Student: What chemical problem does a binder face on HPr, the bacterial phosphocarrier protein?

Tutor: The site mixes greasy and polar chemistry. Leucines, alanines and a valine lie among glutamines, a serine, a histidine and an arginine. A binder has to cover the nonpolar surface without burying polar groups that have no partner. Every structure and every effect on binding we discuss is computed, not measured.

Student: The target sequence is: MLRVNIMINNETGLHARPAALFAQTAQQFKSKVTISHAGNHGDAKSVLNILGLGICKGTEILVEADGVDERDALKALQNLVESNFTNTQFLVNDPGRKE

The starting design, a minibinder of 80 residues, is: SLSPAEQLRIYRNILKEQAEELKTAKSVNEVKDIKLIISHAQGDIEASPLNSPEWIEVRARFKKLKKRIDEKLAAFEAAQ

This is the structural model for those sequences.
């Protein structure tokens, strides 16, 4: 299991499109991915769980990944946030593709 | 974690907000963003084990809205 703290700095936080992209990216990996904020947690592969956490601009979140691809999962999610949700295509059918 | 009632409220808010966004969308990119949100929320609902009438209704609403989104995307692309 690996974990990383990620600062959410975009204007809308993890709402609407950012939430959907975060969940979509996490879904590309086999690892279990958990997102936590202020003592609450949820499944990072679920748009509903992400929206339920109420993550706003200026929030630091904890992301945990546990599985065979846990490192790749965390790297992809960190890159997504750092790029300000300017999408990258993690949906291609190439399991060897890494960021 | 979210109670079933809180989950339904969030899903209904997503449906309401994105249906309004779809009515006023001015570009292919705006409709694609709506599609992304709705497709992921629909995936969550389909993975849920809950089968109450409220969940069935909400799933049907997501399916209908996804159809409307795809129709509007096609209309924008045909107009260009």
């Amino acid at each position: 299991m690996l974990r990383v703290n990620i600062m959410i700095n975009n204007e809308t936080g993890l709402h609407a499109r950012p939430a959907a992209l975060f969940a979509q990216t996490a879904q590309q990996f086999k690892s279990k991915v958990t997102i936590s904020h202020a003592g609450n947690h949820g499944d990072a592969k679920s748009v509903l769980n992400i929206l339920g956490l109420g993550i706003c601009k200026g929030t630091e979140i904890l992301v945990e990944a546990d599985g065979v691809d846990e490192r790749d999962a965390l790297k992809a999610l960190q890159n997504l946030v750092e790029s300000n949700f300017t999408n990258t295509q993690f949906l291609v059918n190439d399991p060897g593709r890494k960021e | 974690s979210l109670s079933p009632a809180e989950q339904l409220r969030i899903y209904r808010n997503i449906l309401k907000e994105q249906a309004e966004e779809l009515k006023t969308a001015k570009s292919v990119n705006e409709v694609k963003d709506i599609k992304l949100i709705i497709s992921h929320a629909q995936g969550d609902i389909e993975a849920s084990p809950l089968n109450s009438p409220e969940w069935i209704e909400v799933r049907a609403r997501f399916k209908k809205l996804k159809k409307r989104i795809d129709e509007k995307l096609a209309a924008f692309e045909a107009a260009q």

How do they meet?

Tutor: The binder's first helix and the loop before it cover the target's Leu48, Leu51 and Gly52. Its second helix runs from the target's Ala16 and Arg17, past Ala20, Leu21 and Gln24, to Ser46 and Val47. Each mutant is made from the best design so far and compared with it.

Student: What does S1N do?

Tutor: It is expected to make no real difference, so Ser1 stays. At the tip of the binder's opening loop, the serine only grazes the target's His41, and asparagine finds no lasting partner.

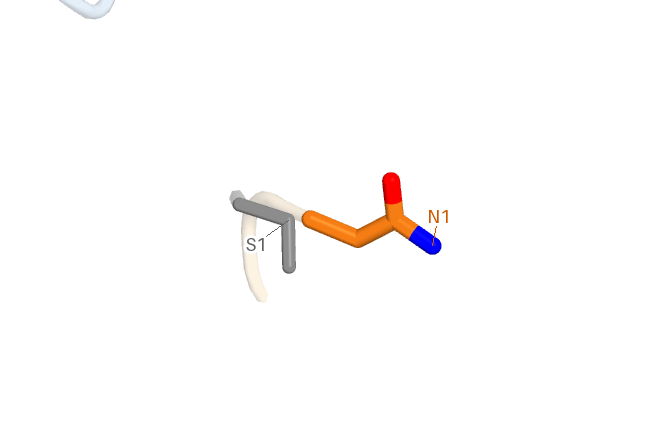
The S1N edit, with no target residue near enough to draw; close-ups show the old side chain in gray, the new one in orange and target residues in blue. Only one of the repeated predictions is pictured each time, with dashes for its possible hydrogen bonds; the text counts only contacts that most of the models share.

Student: And D33Q, in the second helix?

Tutor: That is expected to hurt. The binder's Asp33 lies against the target's Arg17 and forms a salt bridge with it. Glutamine is longer and neutral, and may fit this spot poorly, but the mutant has no reliable predicted placement, so the cause is uncertain.

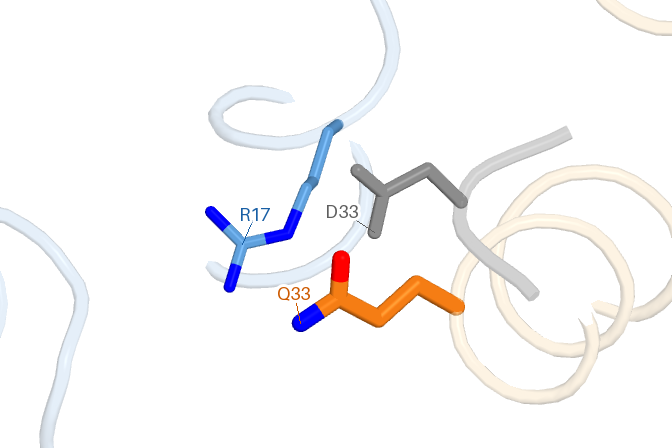
The D33Q edit beside the target's Arg17.

Student: What about Y11N together with I37Y?

Tutor: The pair is expected to leave binding about the same, and neither edit is kept. In the first helix, Tyr11 rests on the target's Leu48, which asparagine hardly reaches. In the second, Ile37 touches the target's Ala16 and Arg17, whereas tyrosine touches Ala16, Val47 and Leu51. A loss and a gain may cancel, though we cannot separate them.

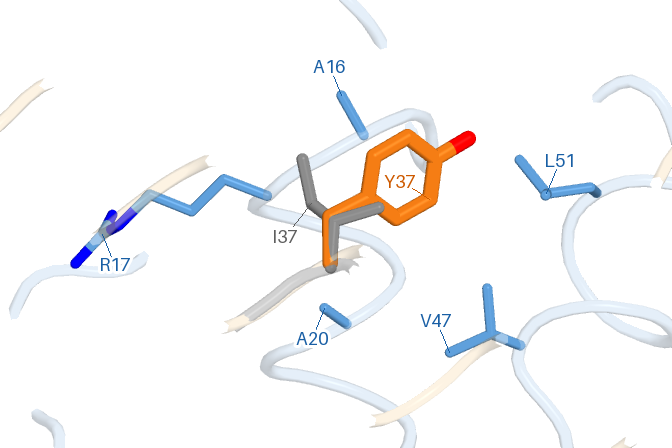
The I37Y edit with the target's Ala16, Arg17, Ala20, Val47 and Leu51.

Student: How does Q7V fare?

Tutor: Expect it to hurt. Gln7, in the binder's first helix, lies against the target's Leu48. Valine is greasier, but also shorter and less comfortable in a helix. Those are only possible causes, since the prediction cannot place this mutant with confidence.

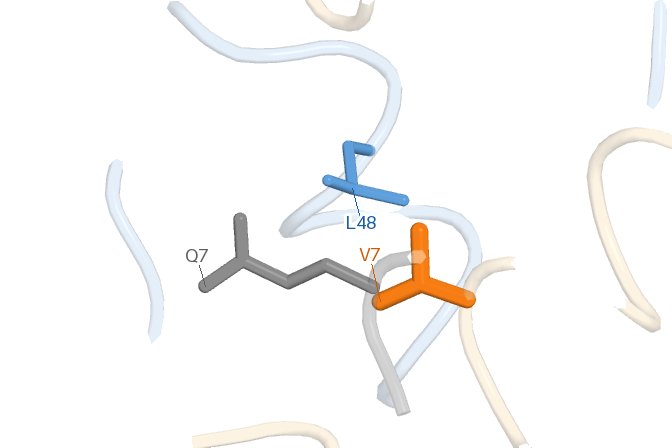
The Q7V edit next to the target's Leu48.

Student: What happens with D44Y?

Tutor: This mutant is expected to hurt binding. Asp44, in the binder's second helix, hydrogen-bonds to the target's Ser46 and to the backbone of Val47 and Leu48. A carboxylate suits backbone NH groups exposed at the start of a helix, and tyrosine probably cannot imitate it. Where the mutant sits is unclear.

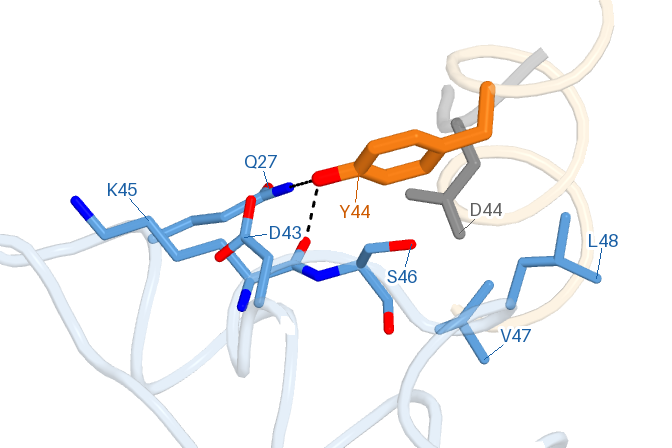
The D44Y edit with the target's Gln27, Asp43, Lys45, Ser46, Val47 and Leu48.

Student: Back at binder position 33, what about D33T?

Tutor: No real change is expected, and Asp33 remains. Threonine still touches the target's Arg17, without the salt bridge. Elsewhere, the binder's Ile37 gains contact with Ala20, and its Asp44 nestles less closely against Ser46. So the charge looks dispensable, and glutamine's trouble may be its length.

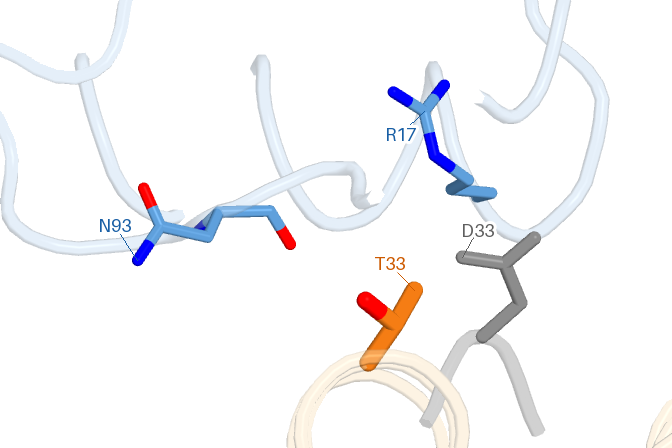
The D33T edit with the target's Arg17 and Asn93.

Student: And Q7L?

Tutor: Leucine there is expected to hurt. It might seem a natural replacement for Gln7 against the target's Leu48, yet no trustworthy arrangement emerges. Leucine suits helices, so that cannot be the shared problem with valine. Perhaps this position needs glutamine's unbranched stem or polar tip.

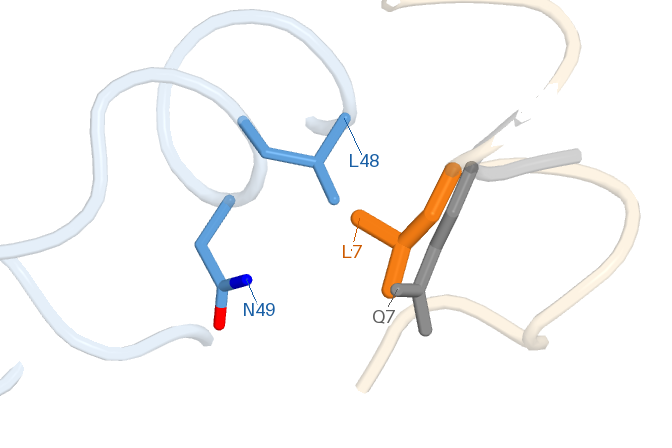
The Q7L edit, laid onto the earlier design's pose, with the target's Leu48 and Asn49.

Student: What does I14L do, further along the first helix?

Tutor: It is expected to help, and this mutant becomes the best design so far. Ile14 sits against the target's Leu51, while leucine only brushes it. Meanwhile, the binder's Glu17 now touches and hydrogen-bonds to the target's His15. The different branching may let the helix settle where that bond can form.

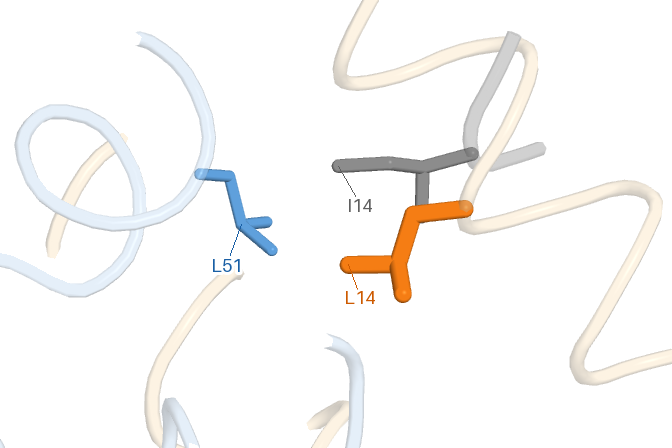
The I14L edit beside the target's Leu51.

Student: With Leu14 in place, how does D44Y do?

Tutor: Here too it is expected to hurt. Tyrosine hydrogen-bonds to the target's Gln27 and the backbone of Lys45, and still touches Ser46. But it gives up aspartate's bonds to Ser46 and the backbone of Val47 and Leu48. The new bonds apparently do not make up for the old, so Asp44 stays.

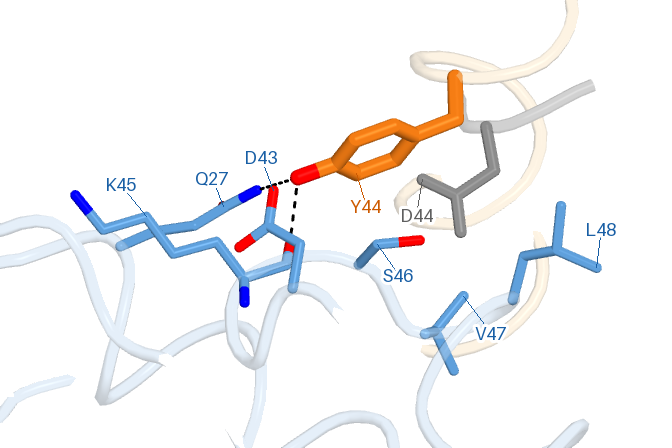
The D44Y edit in the Leu14 design, with the target's Gln27, Asp43, Lys45, Ser46, Val47 and Leu48.

Student: What about Y11F with I37V?

Tutor: Together they are expected to help greatly, and both carry forward. Phe11 rests on the target's Leu48 just as tyrosine does. Val37 keeps isoleucine's contact with the target's Ala16 but loses the one with Ala20. These contacts do not explain so large a gain, and this mutant alone cannot credit either edit.

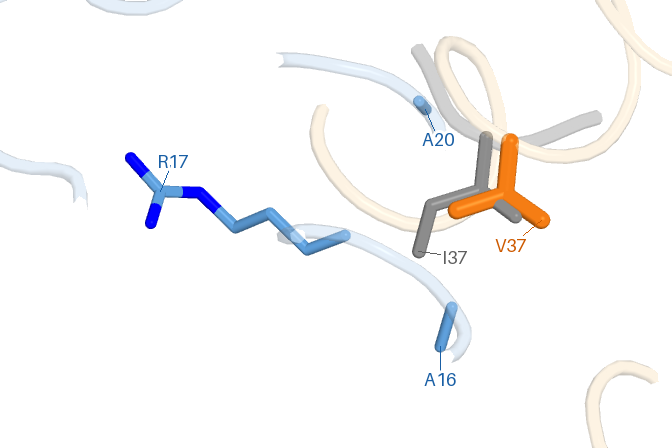
The I37V edit with the target's Ala16, Arg17 and Ala20.

Student: And G43Q, in the second helix?

Tutor: That edit is expected to help, giving a new best design so far. The binder's Gly43 has no side chain and no persistent contact, whereas glutamine reaches across to hydrogen-bond with the target's Gln27. Amides pair well because each can donate and accept. Replacing a flexible glycine may also steady the helix.

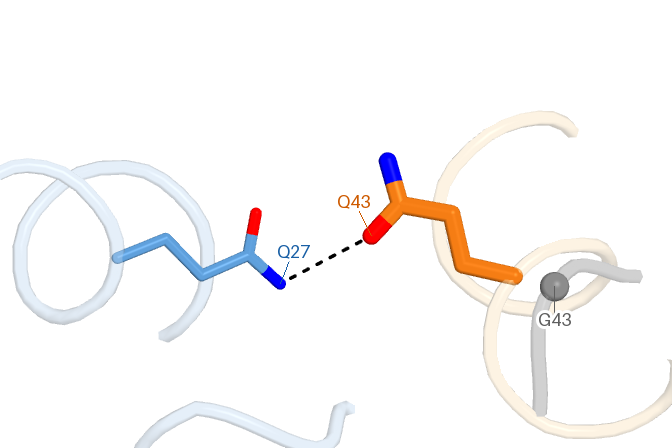
The G43Q edit with the target's Gln27.

Student: What if the tyrosine goes back, with F11Y?

Tutor: The reversal is expected to hurt, so Phe11 stays. Both rings lie against the target's Leu48, and the binder's Glu17 even gains contact with His15. The hydroxyl may be costly to strip of water in these greasy surroundings. This isolates a preference for phenylalanine over tyrosine, while Val37's share of the earlier gain remains unknown.

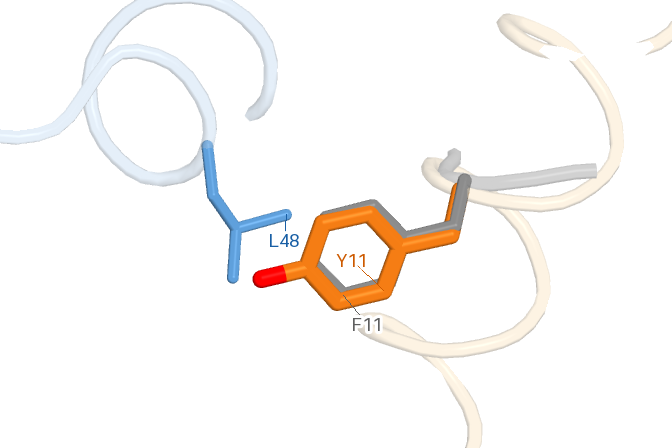
The F11Y edit next to the target's Leu48.

Student: What does L36Y do?

Tutor: It is expected to hurt badly and is dropped. Leu36, in the binder's second helix, covers the target's Ala20 and Leu21. Tyrosine keeps those contacts, reaches Leu91, and touches and hydrogen-bonds to Gln24. However, the bond from the binder's Gln43 to the target's Gln27 disappears. The ring may be too bulky for the helix to seat well, despite touching more of the target.

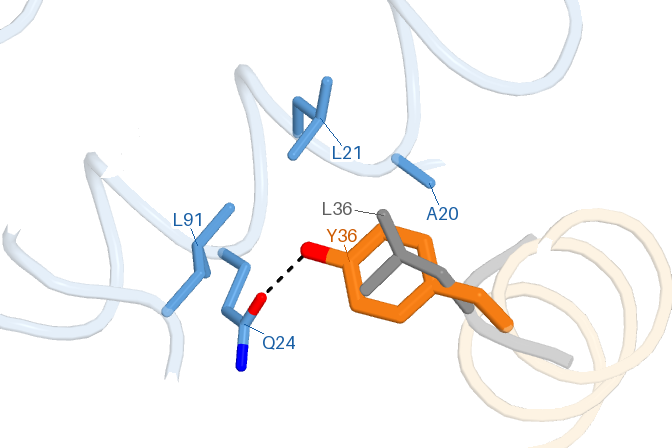
The L36Y edit with the target's Ala20, Leu21, Gln24 and Leu91.

Student: And I10F, in the first helix?

Tutor: This one is also expected to hurt a great deal. The binder's Ile10 fits against both Leu48 and Leu51 of the target. Phenylalanine loses Leu48 and only skims Leu51, suggesting that shape matters here more than sheer greasy bulk.

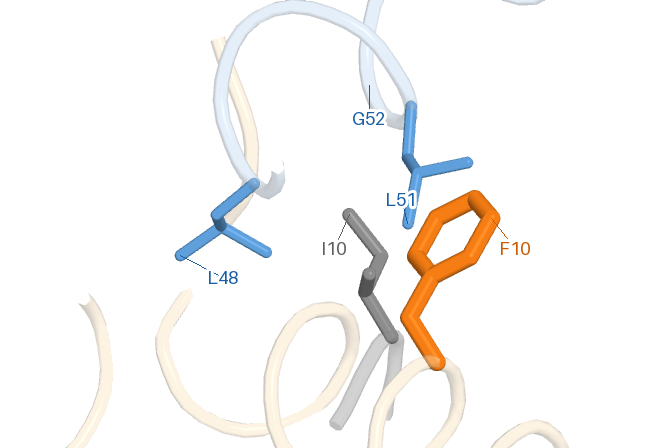
The I10F edit with the target's Leu48, Leu51 and Gly52.

Student: How about H40Y with S48L?

Tutor: The combination is expected to help and becomes the best design so far. In the second helix, His40 touches the target's Gln24 and Val47. Tyrosine leaves Val47, hydrogen-bonds to Gln24, and lies against Gln24, Gln27 and Pro95. In the following loop, the binder's Ser48 has no regular partner, while leucine lightly touches the target's own Leu48. A ring with a polar tip plausibly suits those glutamines, but the binder also moves on the target, and neither edit can be credited alone.

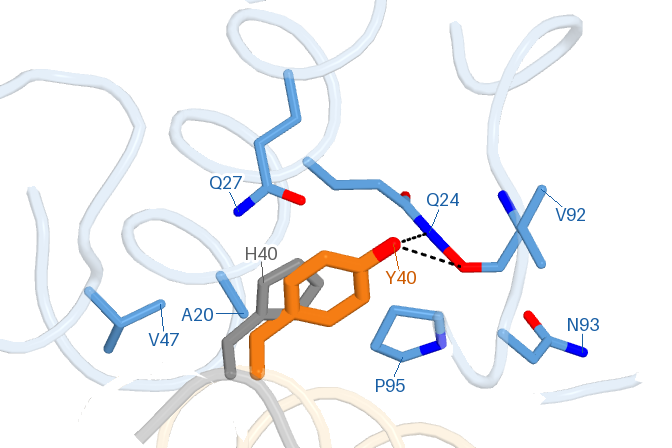
The H40Y edit with the target's Ala20, Gln24, Gln27, Val47, Val92, Asn93 and Pro95.

Student: What does I10L do?

Tutor: It is expected to hurt, so Ile10 stays. Leucine touches the target's Leu48 and Leu51 just as isoleucine does, so the contacts do not explain the loss. Isoleucine's branching close to the backbone may simply fit better.

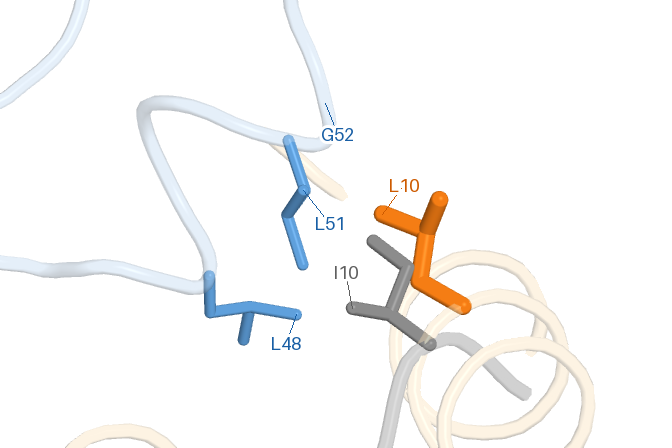
The I10L edit with the target's Leu48, Leu51 and Gly52.

Student: Which design is best overall?

Tutor: The one carrying Y11F, I14L, I37V, H40Y, G43Q and S48L. It is predicted to bind far better than the start, with a confidently modelled interface. In it, the binder's Leu14 rests against the target's Leu51, its Gln43 also touches Pro95, and its Lys66, in the third helix, forms a salt bridge with Asp94.

Its sequence is: SLSPAEQLRIFRNLLKEQAEELKTAKSVNEVKDIKLVISYAQQDIEALPLNSPEWIEVRARFKKLKKRIDEKLAAFEAAQ

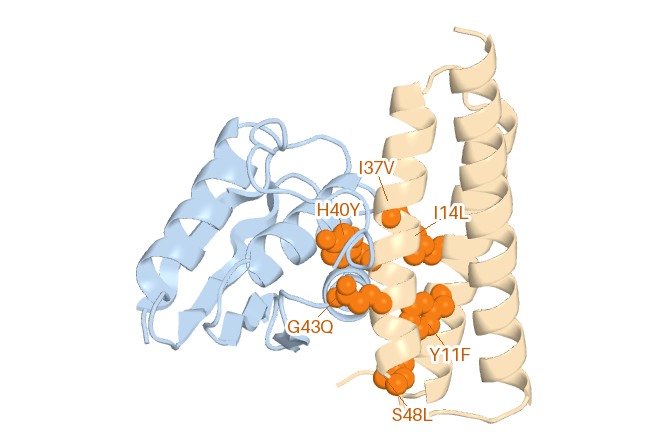
The whole final complex, with the target in pale blue, the binder in pale orange and the side chains that differ from the start as orange spheres.

Student: So what does this target want from a binder?

Tutor: Around the target's Leu48 and Leu51, the predictions favor nonpolar side chains of particular shapes: isoleucine at binder position 10, phenylalanine at 11 and leucine at 14, with glutamine kept at 7. Over the target's Ala20 and Leu21, they favor leucine at 36.

For the polar groups, they favor aspartate at 44, meeting the target's Ser46 and nearby backbone, and glutamine at 43, meeting Gln27. The binder's Glu17 pairs with His15, and a short aspartate or threonine at 33 suits Arg17. Val37, Tyr40 and the binder's Leu48 are supported only as parts of paired edits.

The predictions disfavor tyrosine at 11, 36 or 44, phenylalanine or leucine at 10, valine or leucine at 7, and glutamine at 33. Across this site, they favor close fit and well-placed hydrogen bonds over simply adding bulk or grease.